Side-chain swaps in a minibinder against a GNAT acetyltransferase domain

A methionine on a target helix stood out at this site, surrounded in the starting model by aromatic and leucine side chains of an 84-residue minibinder. The target was an acetyltransferase (GNAT) domain-containing protein from Gammaproteobacteria. All structures and binding effects described here were computed, not measured.

Target sequence: MTLDVSHNIQNMLSLWHLYGAHSKEKLWHSTSWPHRVWHDSLEPGVTIAALAHTSLAKEQKVVMLKDQRQLPPAWLARYQTDGGLQLMNIDLTTSTFARCDKTQLVPVSSESISQINEFSALCSKGFGYEIDTAVLETVAKINSVKLMLLAADGNSVATALLHETERVLGIYQIAVPGEHRGKGYATSIMLHILNYAQQKGVKHACLQASEMGQNLYLKLGFNVCGQLLIYQPK

Starting binder sequence: LSEEEIEELLEQFAQNNGIDFEELRKMYRYFRGGDDDDDDDYLFFSFSSAAGDGSVSLSSRLYRLFQMLVEDRSIEEIREFLSQ

That methionine, Met212, lay against binder Phe31, Leu43, Leu62, Tyr63 and Phe66. Binder Asp41, in the third helix, hydrogen-bonded to the target backbone from Gly182 to Ala186, where a loop runs into a helix.

For binding to the target, D38A was predicted to be inconsequential. Asp38, in the binder's third helix, had rested on the target's Gly182 to Gly184 loop and hydrogen-bonded to the Gly184 backbone. Alanine only grazed this loop and the pose shifted, while binder Ser57 gained a hydrogen bond to target Asp82. The starting design was kept.

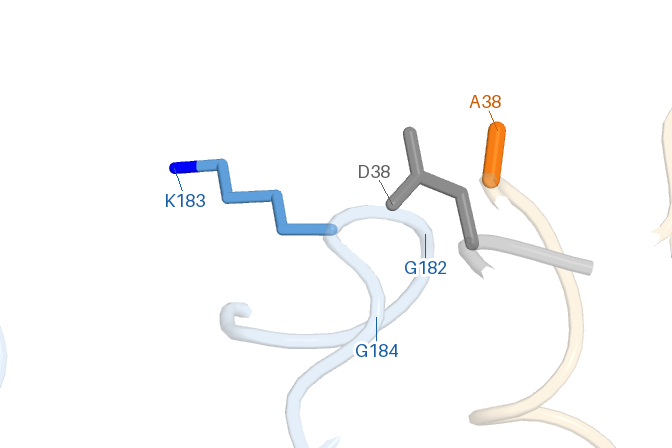
D38A beside target Gly182, Lys183 and Gly184, with the old side chain gray, the new one orange and target residues blue. Throughout, dashed lines are the polar contacts of just the one model drawn; the description keeps to bonds found in a majority of the models.

Under D38L and D40A together, the modelled interface became stronger. Binder Leu38 lay against target Gly182 and Lys183, while Ala40, in the same helix, gave up a salt bridge to target Lys219 and most of its contact with Leu216. Binder Asp35 gained a backbone hydrogen bond to that lysine. Thinning a crowded run of negative charges may have helped, though neither swap was isolated. Both were carried forward.

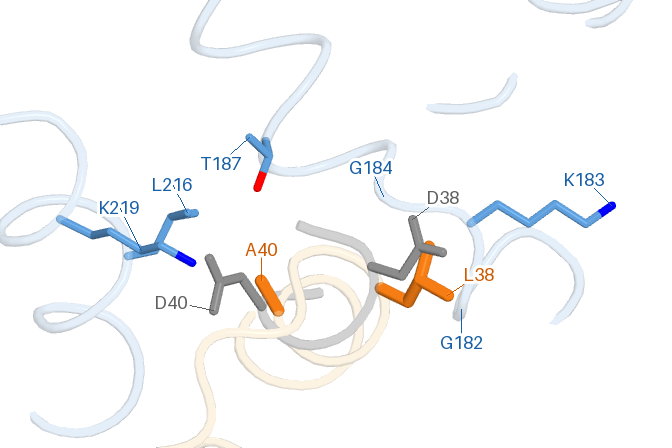
D38L and D40A with target Gly182, Lys183, Gly184, Thr187, Leu216 and Lys219.

Carrying S60R and F66Y in its fourth helix, the binder was predicted to be weaker than the best design so far. Its Ser60 had hydrogen-bonded to the backbone of target Asp82 and Gly83, and its Phe66 had touched target Met212. The variant could not be placed reliably, so the cause remained unclear, and it was dropped.

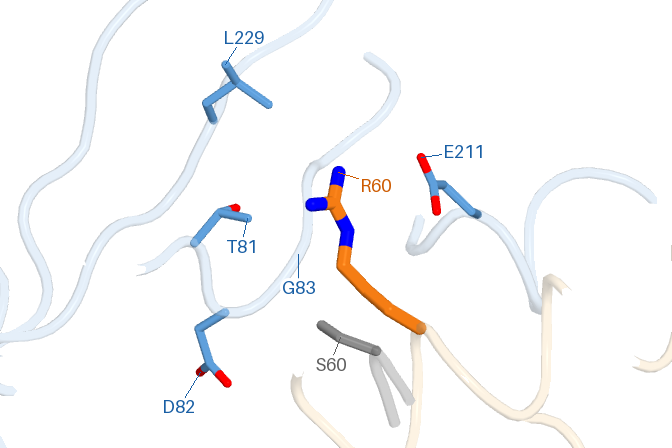
S60R near target Asp82, Gly83, Glu211 and Leu229.

V56L had little consequence for predicted binding. In the loop before the binder's fourth helix, valine had skimmed target Gln80 to Asp82. The longer leucine settled against Asp82 with no evident benefit and was not kept.

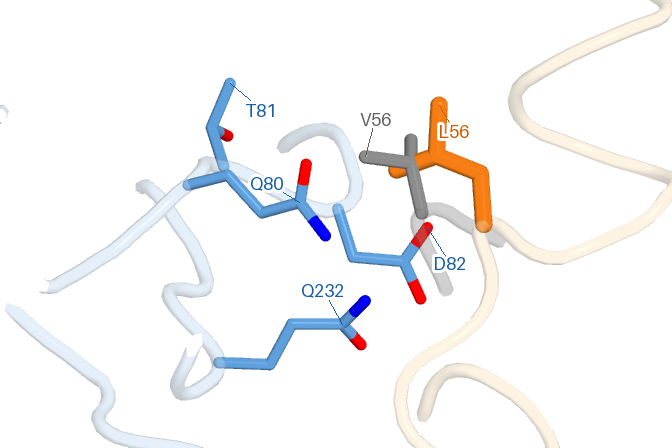
V56L beside target Gln80, Thr81, Asp82 and Gln232.

Under S57R, the computed interface became neither stronger nor weaker. Ser57, in the binder's fourth helix, had hydrogen-bonded to target Asp82, and arginine lay against the same residue in a shifted pose, bonding backbone to backbone. Gains and losses elsewhere may have cancelled. Serine stayed.

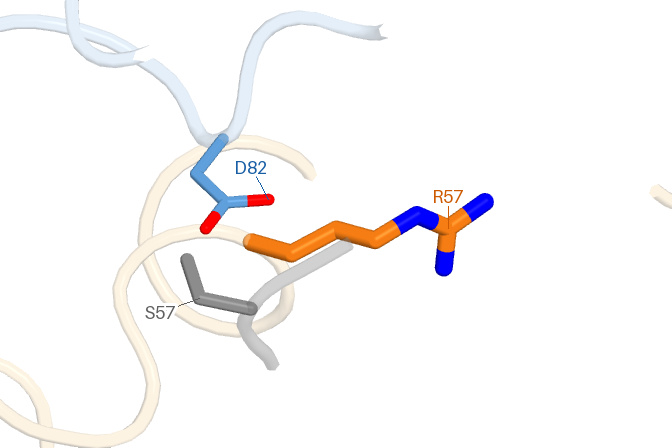
S57R beside target Asp82.

With D53N, the binder was expected to bind much like the best design so far. Its loop residue Asp53 had only brushed target Lys58, and asparagine found no lasting partner, so the charge seemed to contribute little. The swap was set aside.

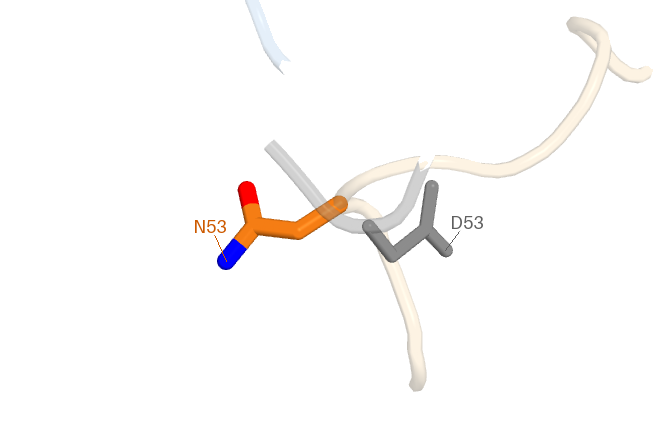
D53N, with no target residue near enough to be drawn.

For predicted binding, F45A with L62A was inconsequential. Binder Phe45, in a loop, had leaned on target Arg181, and binder Leu62, in the fourth helix, on target Met212. The alanines hardly reached either partner, suggesting that these contacts were dispensable. Neither swap was retained.

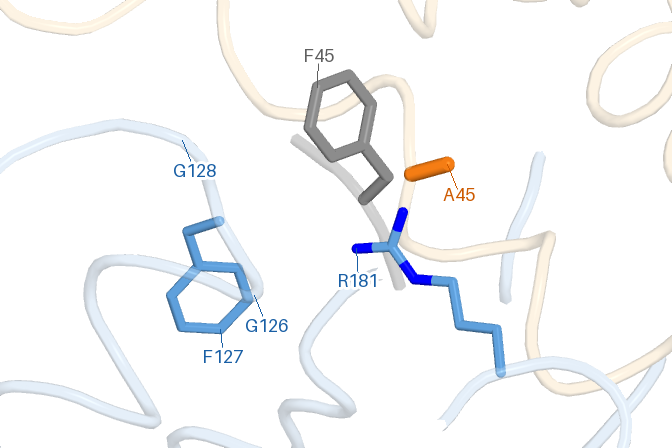
F45A near target Gly126, Phe127, Gly128 and Arg181.

Under F44L and L62I, the modelled interface held about the same strength. Leu44, in the binder's third helix, met the same target residues as phenylalanine had: Ile174, Ala186, Leu216 and Tyr217. Binder Ile62 still touched target Met212. These hydrophobic surfaces apparently accepted more than one nonpolar shape, and the design was left unchanged.

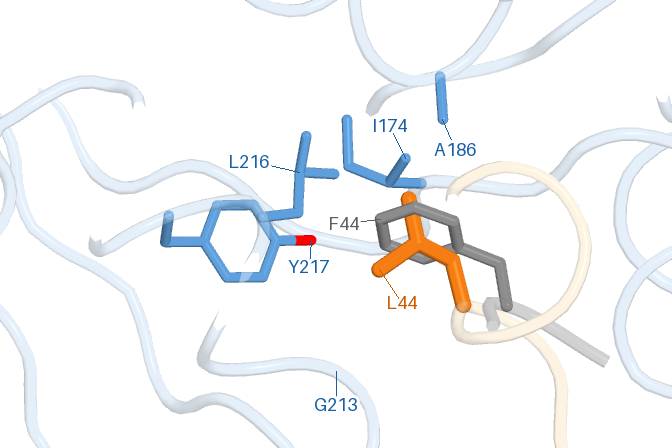
F44L among target Ile174, Ala186, Gly213, Leu216 and Tyr217.

Carrying L38A, the binder was predicted to be far stronger than the best design so far. Alanine kept the contact with target Gly182 and lost that with Lys183. Meanwhile, binder Tyr30 reached target Leu216, and binder Asp37 hydrogen-bonded to target Thr187. A smaller side chain may have let its neighbours settle, but alanine had offered no advantage over aspartate in the starting design, so its value probably depended on context. Ala38 was carried forward with Ala40.

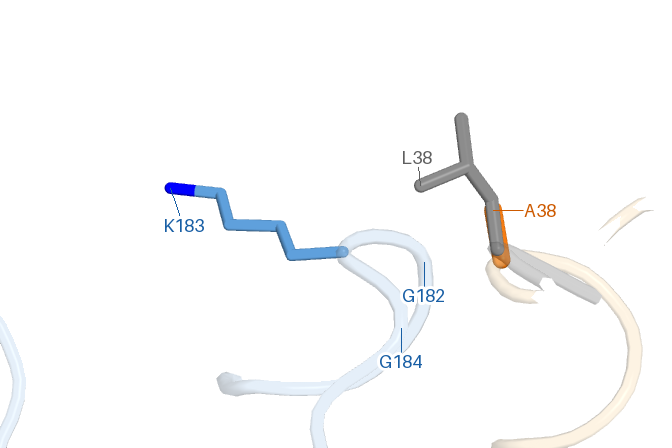
L38A beside target Gly182, Lys183 and Gly184.

V56L with S59D was beneficial for computed binding. The pose shifted, and binder Leu56, where valine had lacked a stable contact, lay on target Gly83 and Leu85 and bonded backbone to backbone with Asp82. In the binder's fourth helix, Ser59 had scarcely reached target Met212, whereas aspartate hydrogen-bonded to target Ser210 and the backbone of Glu211 and Met212. A carboxylate suits the free amides at the start of a helix, which may have outweighed repulsion from Glu211. V56L alone had been neutral, but in an earlier design, so the credit could not be divided. Both swaps were kept.

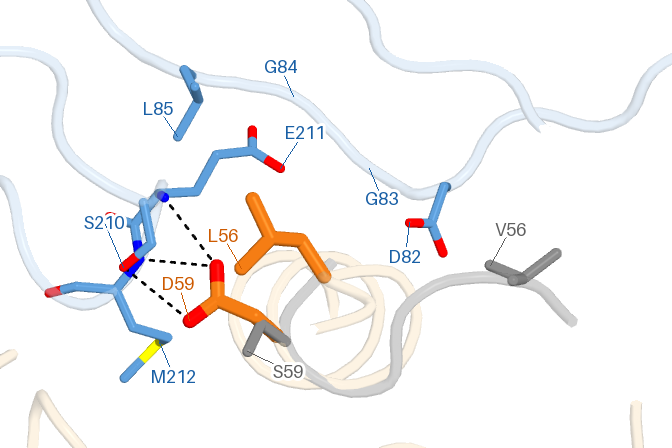
V56L and S59D with target Asp82 to Leu85 and Ser210 to Met212, the old binder laid onto the new pose.

Under R32K, the predicted interface grew neither stronger nor weaker. Neither side chain at this position in the binder's second helix held on to the target, and a lost contact between binder Phe31 and target Asn215 seemed to cost little. Arginine stayed.

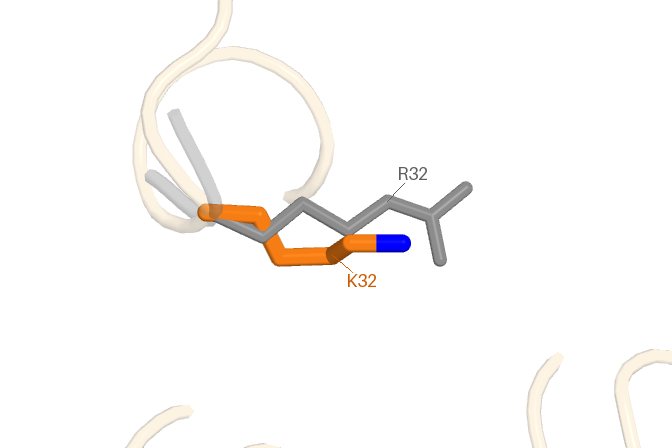
R32K, with no target residue close enough to show.

Carrying D41F and F45L, the binder was expected to be far weaker than the best design so far. Binder Phe41 lost all of aspartate's hydrogen bonds to the target's Gly182 to Ala186 backbone, while binder Leu45 grazed target Arg181 as phenylalanine had. The pose moved, and binder Tyr30 and Phe31 lost contact with target Asn215. The missing carboxylate was the likelier cause, although this pair did not isolate it. The variant was discarded.

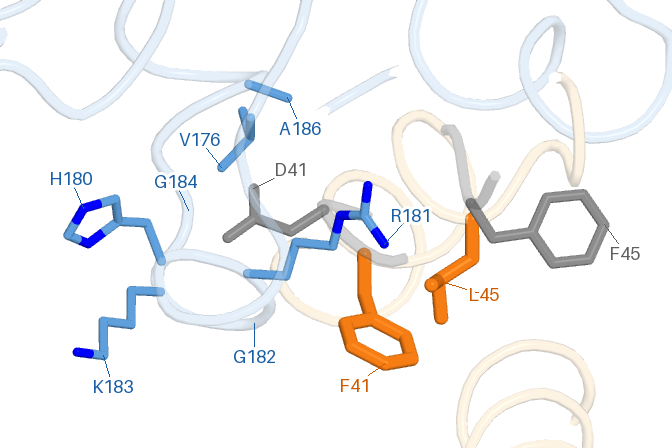
D41F and F45L near target Val176, His180 to Gly184 and Ala186, the old binder laid onto the new pose.

For binding to the target, Y42D with D59T was predicted to be very harmful. Tyr42, in the binder's third helix, had covered target Arg181 and Gly182, and binder Asp59 had bonded to the start of the target's Met212 helix. No trustworthy pose emerged, so the loss could not be assigned to either swap. Neither was kept.

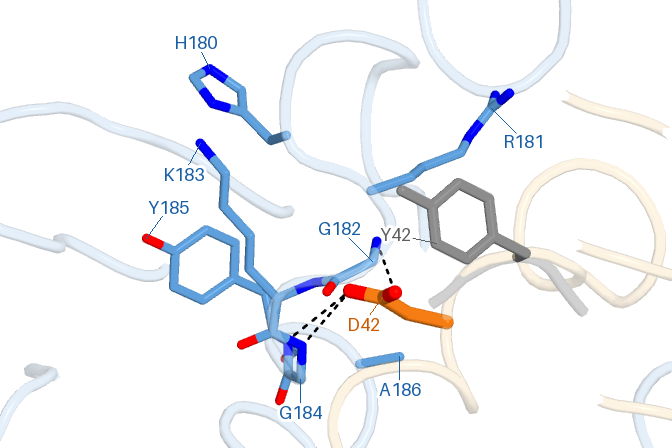
Y42D beside target His180 to Ala186.

Under D53R, the computed strength of the interface hardly changed. Binder Asp53 had made only glancing contact with target Glu59, Lys61, Tyr129 and Gln232, and arginine merely brushed Tyr129. As with asparagine, charge here seemed unimportant, and aspartate remained.

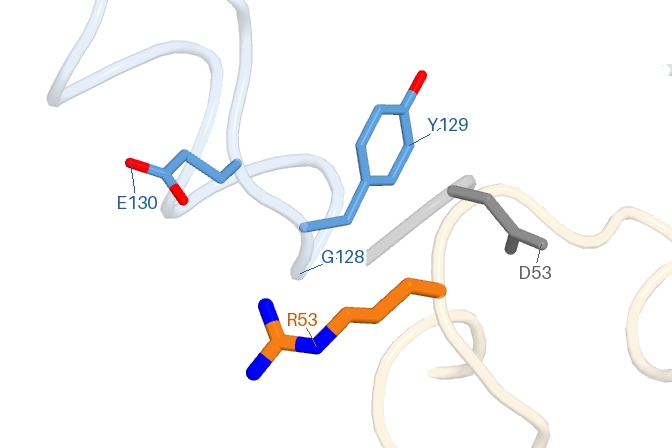
D53R near target Gly128, Tyr129 and Glu130, the old binder laid onto the new pose.

With F44P, the binder was predicted to be much weaker than the best design so far. Its Phe44 had nestled against target Ala186, Leu216 and Tyr217, whereas proline made only a backbone hydrogen bond to target Arg181 in a shifted pose. Proline is small and lacks an amide hydrogen, so it may have both uncovered the hydrophobic patch and distorted the binder's helix. It was rejected.

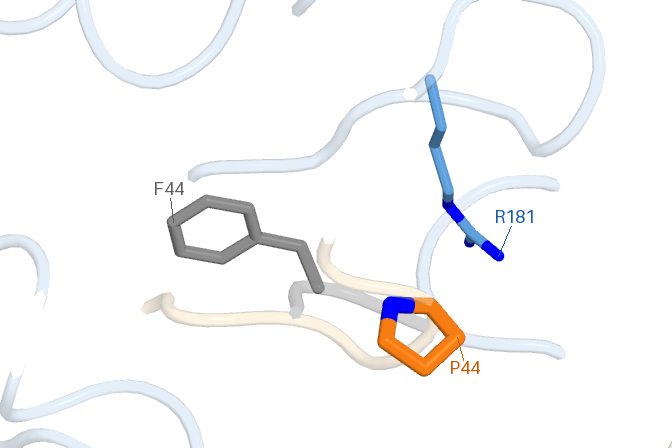
F44P beside target Arg181, the old binder laid onto the new pose.

D53R with S55G was harmful to modelled binding. Binder Arg53 had no persistent partner, and Gly55, in the same loop, lost serine's hydrogen bond to target Asp82. The pose shifted, and binder Leu56 lost its backbone bond to that aspartate too. Since D53R alone had been neutral in this design, S55G was the probable cause, perhaps partly by loosening the loop. Both were dropped.

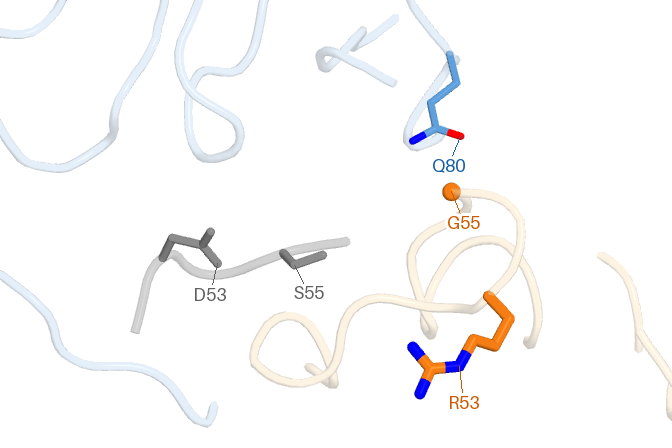
S55G and D53R with target Gln80, the old binder laid onto the new pose.

Under F44P and S57R, the predicted interface became weaker. Binder Pro44 touched target Met212 in place of phenylalanine's hydrophobic patch. Binder Arg57, where serine had made only faint contact, formed a salt bridge and a backbone bond with target Asp82 and a hydrogen bond to target Gln232. These may have softened the large loss seen with proline alone, but the pair was not adopted.

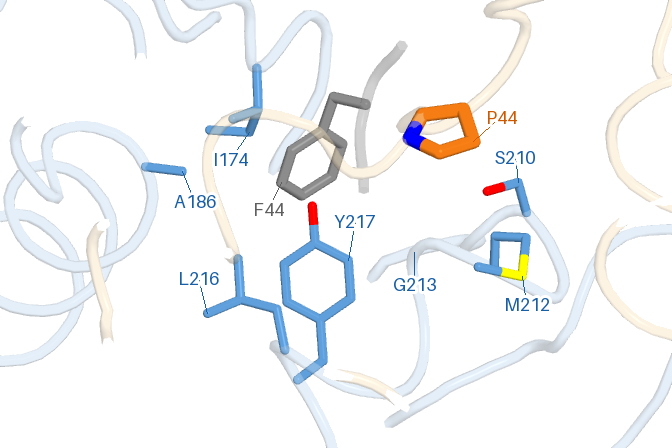
F44P among target Ile174, Ala186, Met212, Leu216 and Tyr217.

Carrying D41E, the binder was computed to be far weaker than the best design so far. Glutamate preserved the charge but none of aspartate's bonds to the target's Gly182 to Ala186 backbone, and binder Tyr30 and Phe31 again lost contacts. The loop apparently required a carboxylate at aspartate's reach, which neither glutamate nor phenylalanine supplied. Binder Asp41 stayed.

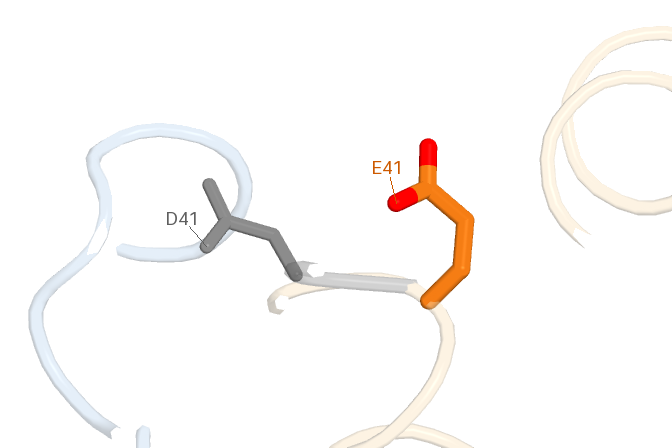
D41E, the old binder laid onto the new pose, with no target residue near enough to be drawn.

The best design overall carried D38A, D40A, V56L and S59D. It was predicted to bind far better than the start, and its interface was modelled with confidence.

Final binder sequence: LSEEEIEELLEQFAQNNGIDFEELRKMYRYFRGGDDDADADYLFFSFSSAAGDGSLSLDSRLYRLFQMLVEDRSIEEIREFLSQ

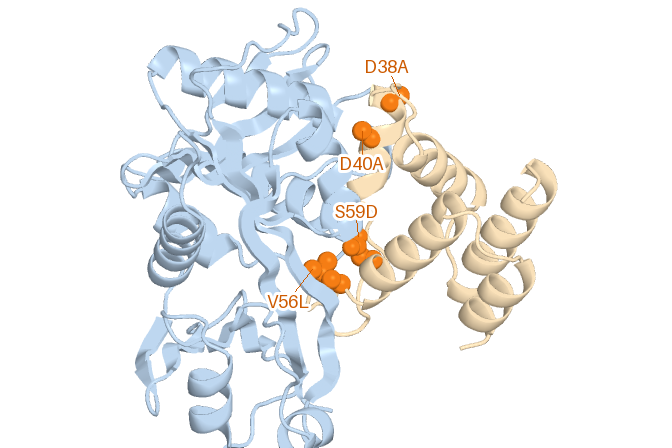
The whole final complex, with the target pale blue, the binder pale orange and side chains that differ from the start as orange spheres.

The predictions favored a binder that met the target's backbone with short acidic side chains: Asp41 at target Gly182 to Ala186 and, less certainly, Asp59 at target Ser210 to Met212. They favored a sizeable hydrophobic residue at binder position 44, phenylalanine or leucine, against target Ala186, Leu216 and Tyr217. Binder Leu43, Leu62, Tyr63 and Phe66 enclosed target Met212, binder Tyr42 lay on target Arg181, and binder Ser55 and Leu56 held the target strand at Asp82. Alanines at binder positions 38 and 40 suited this arrangement, while positions 32, 45, 53 and 62 tolerated change. The predictions argued against lengthening or replacing the binder's Asp41, putting proline at 44 or glycine at 55, choosing leucine over alanine at 38, and making the paired swaps S60R with F66Y or Y42D with D59T.